# A minibinder for a Crp/Fnr family regulator

Let's begin with a tyrosine. It sits on a helix of our target, a putative Crp/Fnr family transcriptional regulator from Pseudomonadota, and offers a broad aromatic ring in a patch otherwise rich in charged and polar side chains. Facing it is a 92-residue minibinder. Every structure and binding effect we will see is a computed estimate, which only experiments could confirm.

Here is the target: MDWQPLIESQPFLDYVPNELRQVTQYKNMAVGDSIFRIGDSVRNLFCVVKGEVQLIRHDKRGTKIILQRSRGGFFAEASLGSTAYHCDALAVETGILLCFPLAAFRTALDRNSPFRNVWIDQLAREVRKLRAQCERLSLNGAAERIIHYIESEGINDTVTLRQPRKSWASELGLSHESLYRTLKQLSNQGMLHTNGNKISLAPKEDEVPYRISSNDQTCDKPV

And here is the starting binder: HLDASQEITEDGIVKAYANGEVVFEAPASKYDVTLERLSDDKVALIIENPNGDAAMFYIVQEGDEVVLIEVDEDLNEIRLDSAADIQAIVLN

Predicted structure:
């Protein structure tokens, strides 16, 4: 397997030691592929090079609960100390997956400090994402969850959705119809703007440019 | 009761049905179609293009008749005359 294109796509893969590379499996994934299911024996850790994998559970009613979205990083790390996977892993985009044998992965972490540091940085990022998700799920209203998502996952109060809005609704714990209505309500109230897959929060009205107290005669309000 | 379903044909056309009748069809490569059941007699039809623009309709069973309702950008509910109106709103 040629690692150079993989490293160009995901530079952290340059830290994977040669001994681990030699036993790593390359896999193309298609939308809908099951990577593992809850209860399967833990044999591998994984890295998404391209595309997206979702870690999911289903509640008693069969509703999909998205625990984690993995793009360009390791996953199944929570299963390092377990004999069985605790969730399903599903490919939601066409892409590329690397499968690392568990024993070889542990050996690489033990013997290679730069690789271990990359691993720790990846885990820290996932912890921050999970904390934001927990905070969002404690919110009572659809509008509050949408706004929190854009503030926490976006850049400059703007998010570019990489998934259909049906899937985004599931991530927010909303029905697709509720997401549609709530987005329209927020847009009609001037609280957000949509441009294709980009959704931006409107500037807060109480944020006025602090510069000179010029009378803005253009009829534009500071927004 | 209202029977709502969808399929993607071998030609790559997504078709949405209400009680066996086509209410919307388009290239599946360009449109995502969702049928979300709201009640025994009511289903939301949500159609999204690749740009993230979406349109929503209700398919409602009223007695023996199927009624099609547009949910416009202001969330007004507008009764439509036929499935052709759904095609016109989404594709034009």
């Amino acid at each position: 397997m040629d690692w150079q294109p993989l490293i160009e796509s995901q530079p952290f893969l340059d830290y994977v030691p040669n001994e681990l590379r030699q036993v790593t499996q390359y896999k193309n994934m298609a939308v809908g592929d099951s990577i593992f299911r809850i209860g399967d024996s833990v044999r591998n850790l994984f890295c998404v090079v391209k595309g997206e994998v979702q870690l999911i559970r289903h509640d008693k009613r069969g509703t999909k609960i998205i625990l984690q979205r993995s793009r360009g990083g390791f996953f199944a790390e929570a299963s390092l100390g377990s004999t069985a996977y605790h969730c399903d892993a599903l490919a939601v985009e066409t892409g590329i997956l690397l499968c690392f044998p568990l024993a070889a992965f542990r050996t690489a972490l033990d013997r290679n400090s730069p690789f271990r540091n990359v691993w720790i940085d990846q885990l820290a990022r996932e912890v921050r994402k999970l904390r934001a998700q927990c905070e969002r799920l404690s919110l009572n209203g659809a509008a509050e969850r949408i706004i929190h998502y854009i503030e926490s996952e976006g850049i400059n109060d703007t998010v570019t959705l990489r998934q259909p809005r049906k899937s985004w609704a599931s991530e927010l714990g909303l029905s697709h119809e509720s997401l549609y209505r709530t987005l329209k309500q927020l847009s009609n109230q001037g609280m957000l703007h949509t441009n294709g897959n980009k959704i931006s929060l409107a500037p807060k009205e109480d944020e006025v440019p602090y510069r000179i107290s010029s009378n803005d005669q253009t009829c534009d309000k500071p927004v | 009761h209202l029977d709502a379903s969808q399929e993607i044909t071998e030609d790559g056309i997504v078709k949405a049905y209400a009680n066996g009748e086509v209410v919307f069809e388009a290239p599946a490569s360009k449109y995502d179609v969702t049928l979300e059941r709201l009640s025994d007699d009511k289903v939301a039809l949500i159609i999204e293009n690749p740009n993230g623009d979406a349109a929503m309709f209700y398919i409602v069973q009223e007695g023996d008749e199927v009624v099609l309702i547009e949910v416009d950008e202001d969330l007004n509910e507008i009764r439509l005359d036929s499935a052709a109106d759904i095609q016109a709103i989404v594709l034009n």

That tyrosine is the target's Tyr180. Its helical neighbours include His176, Glu177, Arg181 and Lys184, with Arg165 and Lys166 nearby. The binder meets them mostly with its strands. Each trial makes one or two replacements in the binder and is compared with the baseline, the best design up to that point.

## The rim near Pro164 and Asn197

Trial 1 changes aspartate 32 to tyrosine and asparagine 51 to leucine. The pair is predicted to be harmless but no help, so we keep the starting design. On strand 4, the new ring rests against the target's Pro164, which the aspartate only grazed. Loop position 51 keeps its hydrogen bond to the target's Asn197, a link between backbones that needs no particular side chain. The binder's Glu48 and Pro50 also gain contacts, yet none of this adds up to an advantage.

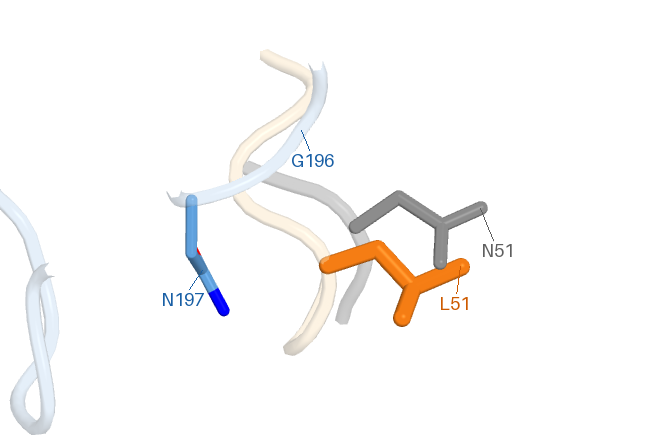
Asparagine 51 to leucine near Gly196 and Asn197, with the old side chain in gray, the new one in orange and target residues in blue. Each close-up shows one of several predicted models, with close polar atoms joined by dashes; the text follows the consensus of the predictions, so the two can differ.

## The strands over Glu177 and Tyr180

Trial 2 takes isoleucine 46 to leucine and alanine 54 to valine. Predicted binding is about the same, and the baseline stays. On strand 5, the leucine extends beyond the target's His176 to Glu177 and Tyr180. On strand 6, the valine adds the target's Arg165 to alanine's contact with Tyr180, while the binder's Val71 also engages that tyrosine. More contact does not automatically mean a better design.

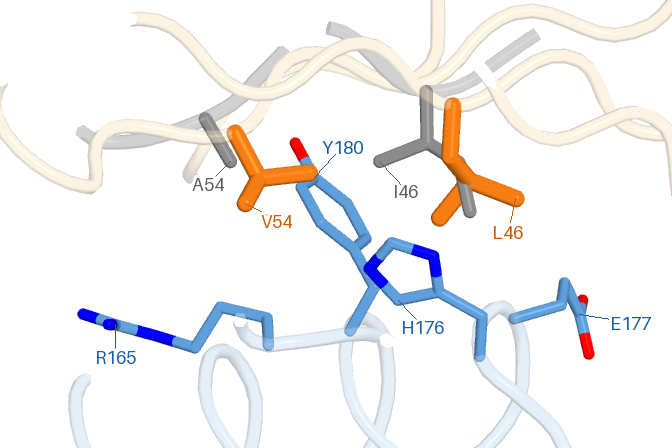
Isoleucine 46 to leucine and alanine 54 to valine, with the target's Arg165, His176, Glu177 and Tyr180.

In trial 3, asparagine 51 to arginine comes with methionine 56 to phenylalanine. We get a poorer predicted binder and set it aside. Position 51 gives up its backbone bond to the target's Asn197. The phenylalanine, on strand 6, keeps methionine's contacts with the target's Glu177 and Tyr180 and reaches Arg181. Meanwhile the binder's Gly52 loses its backbone bond to Arg165, and its Leu75 leaves Arg181. Either replacement could be disturbing the fit.

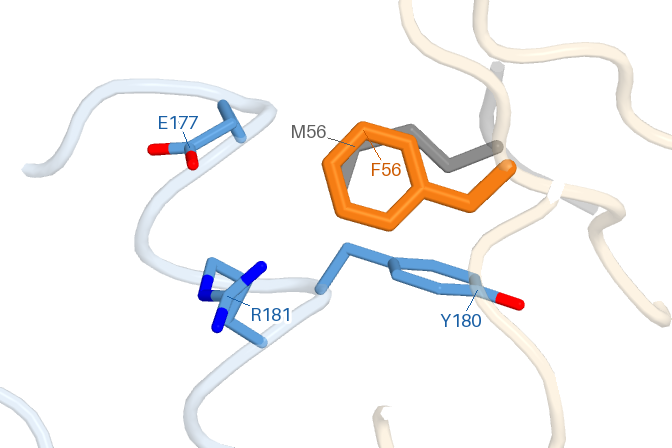
Methionine 56 to phenylalanine, beside the target's Glu177, Tyr180 and Arg181.

Trial 4 pairs glutamate 36 to tyrosine with alanine 55 to valine. This is predicted to be very harmful, and the binder can no longer be placed reliably. In the baseline, Glu36 on strand 4 lies against the target's Ser175 and His176 and hydrogen bonds to the backbone of His176 and Glu177. A carboxylate suits the exposed backbone NH groups at the start of a helix, and tyrosine would be a poor substitute. Ala55 only skims the target's Tyr180, so I suspect position 36, though the pair cannot prove it.

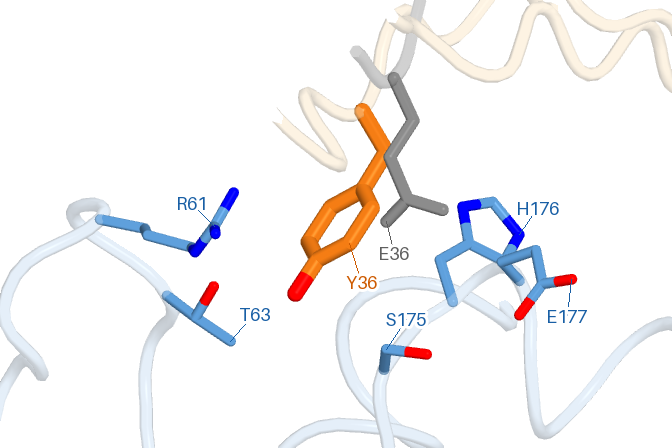
Glutamate 36 to tyrosine, with the target's Arg61, Thr63, Ser175, His176 and Glu177.

With methionine 56 to aspartate and aspartate 74 to tyrosine, trial 5 gives a much poorer predicted binder, again without a trustworthy complex. Loop residue Asp74 has only a glancing contact with the target's Asn188. Met56, however, lies over Glu177 and Tyr180. An aspartate there would shed nonpolar surface and bring negative charge up to a glutamate, a plausible reason for the loss.

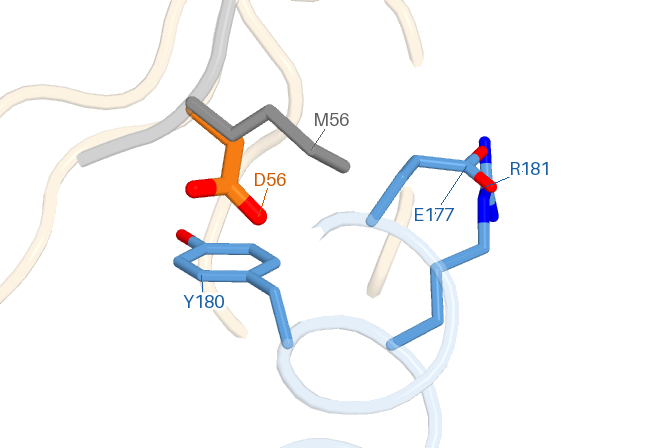
Methionine 56 to aspartate, laid onto the baseline's pose near the target's Glu177, Tyr180 and Arg181.

Trial 6 turns glutamate 36 to glutamine and leucine 38 to aspartate. Together they are predicted to be severely harmful, leaving the binding arrangement uncertain. Glutamine keeps glutamate's shape but lacks the charge that suits the start of the helix. Further along strand 4, aspartate would put an acid where leucine rests on the target's Glu177. Either could do the damage.

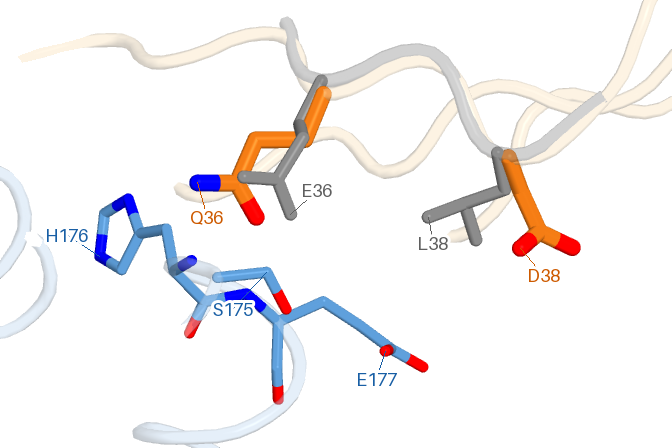
Glutamate 36 to glutamine and leucine 38 to aspartate, laid onto the baseline's pose by the target's Ser175, His176 and Glu177.

For trial 7, we have isoleucine 46 to histidine and alanine 54 to valine. The result is a far poorer predicted binder with no dependable placement. The same valine was tolerated alongside leucine 46, which points to the histidine. A polar ring probably fits badly where an aliphatic side chain meets the target's His176. We are still on the starting design.

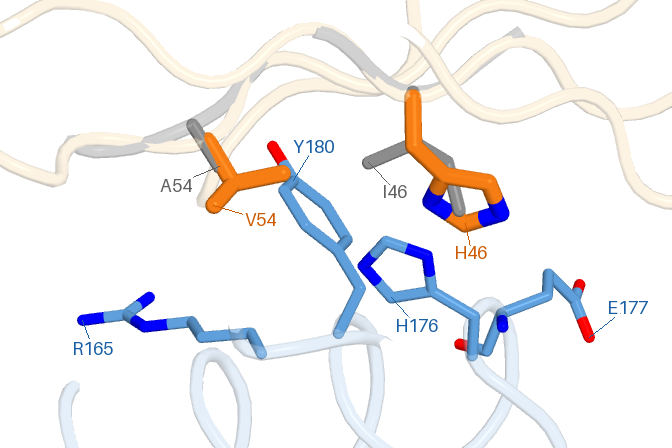
Isoleucine 46 to histidine and alanine 54 to valine, laid onto the baseline's pose with the target's Arg165, His176, Glu177 and Tyr180.

## Around Lys166 and Lys184

Trial 8 brings threonine 34 to aspartate and aspartate 74 to asparagine. This is a better predicted binder, and it becomes the baseline. Threonine, on strand 4, already touches the target's Lys166 and His176. Aspartate keeps those contacts and adds a salt bridge to the lysine and a hydrogen bond to the histidine. Position 74 still just brushes the target's Asn188. The new polar bonds are the likelier explanation, although neither replacement is tested alone.

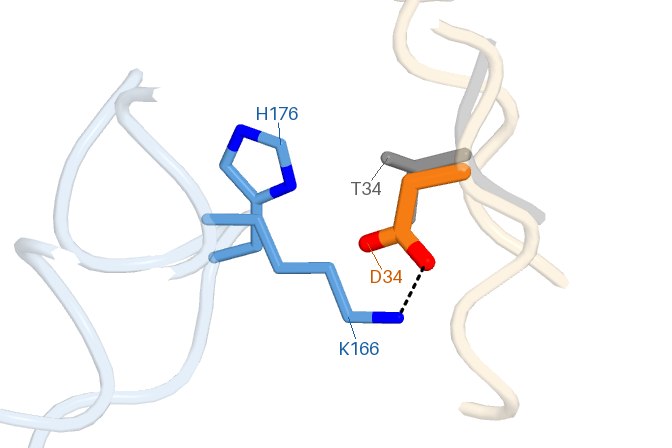
Threonine 34 to aspartate, next to the target's Lys166 and His176.

Trial 9 changes two loop residues, proline 50 to lysine and glutamate 73 to aspartate. The combination is predicted to be helpful, and we carry both forward. The lysine comes lightly against the target's Asn197, where proline had no steady contact. The shorter acid at 73 preserves both the salt bridge to the target's Lys184 and the backbone hydrogen bond to Asn188. These contacts do not really explain the gain.

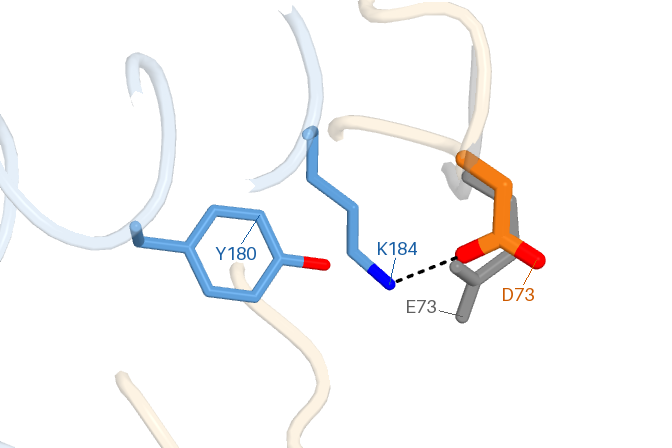
Glutamate 73 to aspartate, with the target's Tyr180 and Lys184.

## Along the His176 helix and across to Arg165

Trial 10 is a single replacement, alanine 54 to valine. It yields a better predicted binder, which takes over as baseline. The valine spans the target's Arg165 and Tyr180, and the binder's Val71, on strand 7, gains side-chain contact and a backbone hydrogen bond with that tyrosine. Valine suits a strand and probably fills space that alanine leaves open. Why no gain in trial 2? Leucine 46 may have offset it, or the intervening replacements may matter.

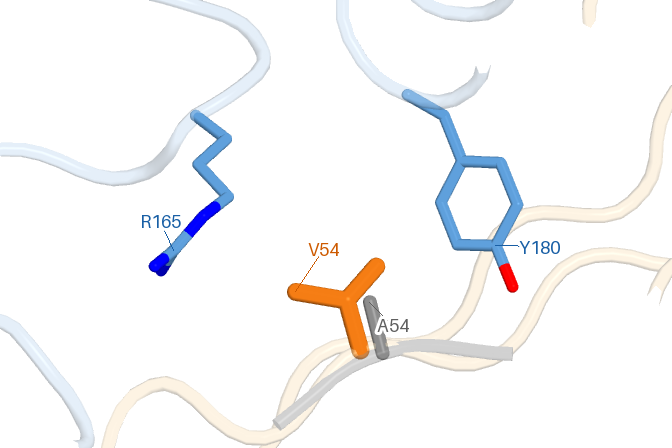
Alanine 54 to valine, with the target's Arg165 and Tyr180.

In trial 11, we try leucine 38 to methionine and alanine 55 to tyrosine. They are predicted to be harmless, with no real benefit, and neither is kept. Methionine leans on the target's Glu177 as leucine does, so another flexible nonpolar side chain seems acceptable. The tyrosine, despite its size, hardly reaches the target's Tyr180. Neighbouring side chains on a strand alternate faces, so it probably points away.

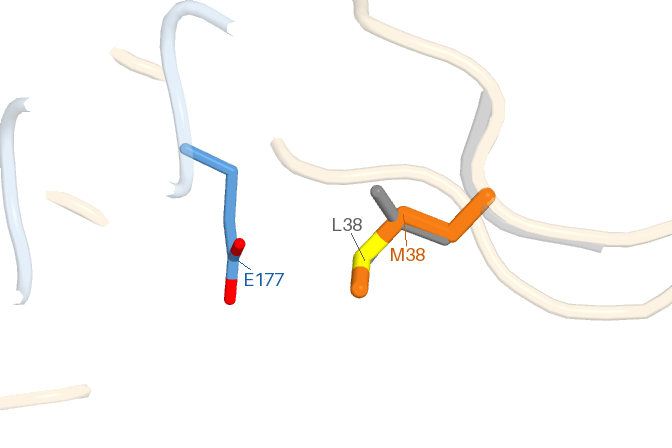
Leucine 38 to methionine, against the target's Glu177.

Trial 12 combines glutamate 36 to glutamine with leucine 75 to phenylalanine. We have a much poorer predicted binder, and no convincing complex forms. Leu75, on strand 8, nestles among the target's Arg181, Lys184 and Gln185, where a rigid ring might be too bulky. But glutamine again removes the charge at position 36, so we cannot convict the phenylalanine.

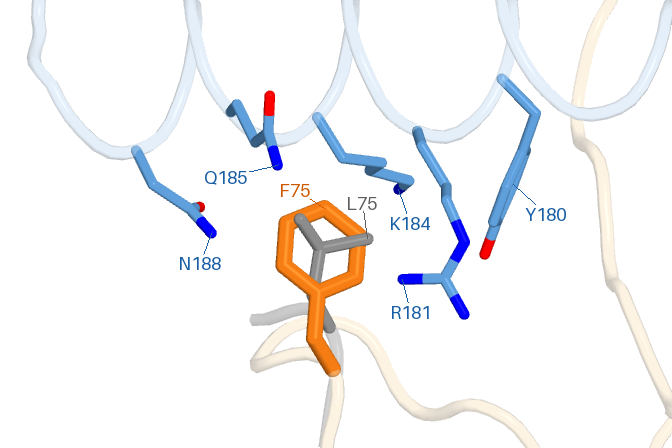
Leucine 75 to phenylalanine, among the target's Tyr180, Arg181, Lys184, Gln185 and Asn188.

Methionine 56 to arginine and valine 71 to isoleucine make up trial 13. The pair is predicted to be very harmful, and the binder's position is unresolved. Arginine might seem a good partner for the target's Glu177, but Arg181 is close too. Since aspartate also appeared in a heavy loss, this spot may disfavor either charge. Isoleucine could also crowd the target's Tyr180.

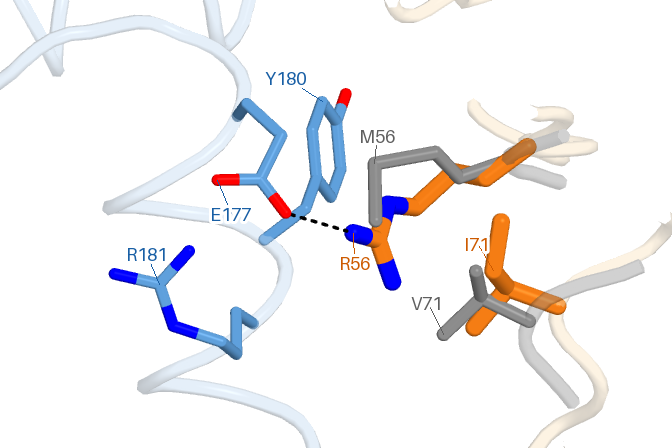
Methionine 56 to arginine and valine 71 to isoleucine, laid onto the baseline's pose near the target's Glu177, Tyr180 and Arg181.

Trial 14 takes glutamate 36 to leucine and valine 71 to glutamine. It too is a far poorer predicted binder. Here we can inspect the contacts. Glutamine preserves valine's interactions with the target's Tyr180, while leucine merely touches Glu177 and loses the hydrogen bonds to the helix backbone. The binder's Ala44 also leaves Glu177, and its Tyr58 and Glu77 lose their bonds to Arg181. That suggests Glu36 holds the wider interface in register.

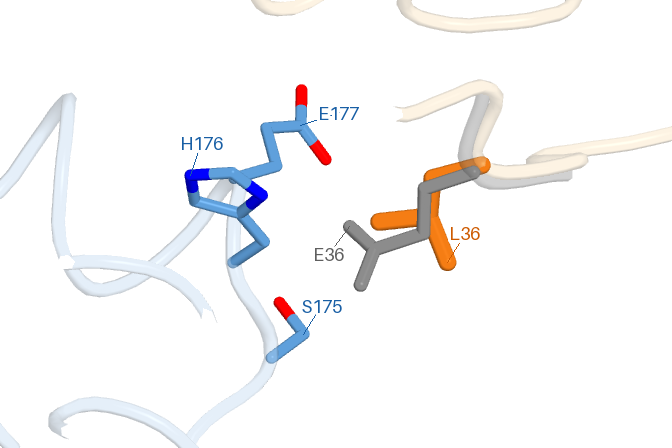
Glutamate 36 to leucine, with the target's Ser175, His176 and Glu177.

Trial 15 changes glycine 52 to proline, alone. This replacement is predicted to be harmful, and we leave it behind. Glycine, on strand 6, makes a backbone hydrogen bond to the target's Arg165. Proline loses that bond and sits against the target's Gly196 and Asn197 instead. Its ring restricts the backbone and removes the NH group, and either change could account for the loss.

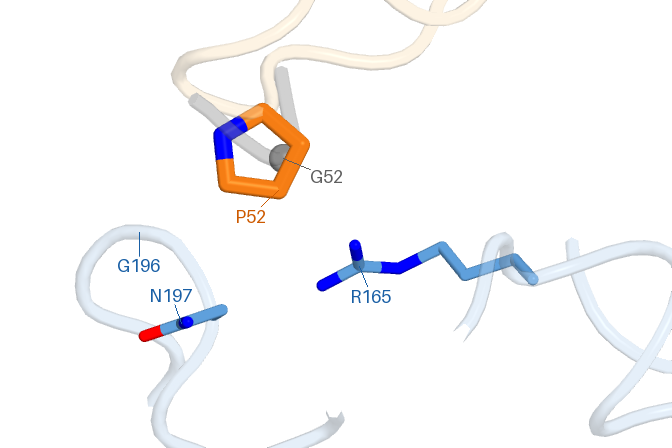
Glycine 52 to proline, with the target's Arg165, Gly196 and Asn197.

## The whole interface

The best design is the one from trial 10, a far better predicted binder than the start, with a confidently modelled interface. It carries Asp34, Lys50, Val54, Asp73 and Asn74.

Its sequence is: HLDASQEITEDGIVKAYANGEVVFEAPASKYDVDLERLSDDKVALIIENKNGDVAMFYIVQEGDEVVLIEVDDNLNEIRLDSAADIQAIVLN

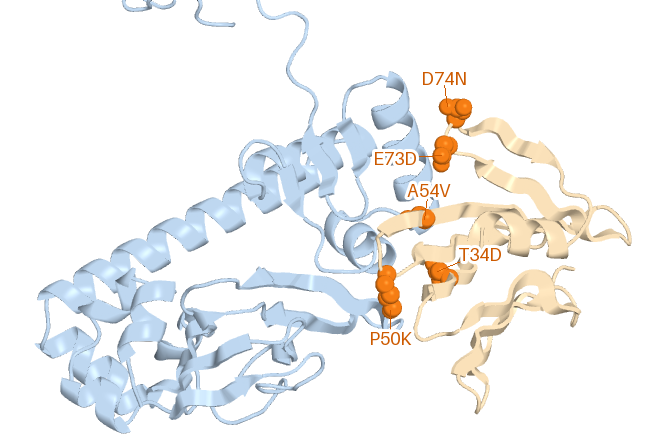
The final complex, with the target in pale blue, the binder in pale orange and side chains that differ from the start as orange spheres.

So what does this target want? The predictions favor a nonpolar centre bordered by acids. On the binder, Glu36 meets the start of the target's His176 helix, and every variant lacking it fares far worse, although each carries a second replacement. Asp34, Glu48, Asp73 and Glu77 pair with the target's Lys166, Arg165, Lys184 and Arg181, respectively.

In the centre, the predictions favor leucine or methionine at binder position 38, an aliphatic side chain at 46, valine at 54 and methionine at 56, covering the target's His176, Glu177 and Tyr180. Around them, the binder's Val71 meets Tyr180, its Tyr58 bonds to Glu177 and Arg181, and its Leu75 lies along the helix. Glycine at 52 preserves the backbone link to Arg165.

The clearest thing to avoid is proline at 52. With the caution due to paired replacements, the predictions also argue against giving up Glu36, placing an acid at 38, histidine at 46, or either charge at 56.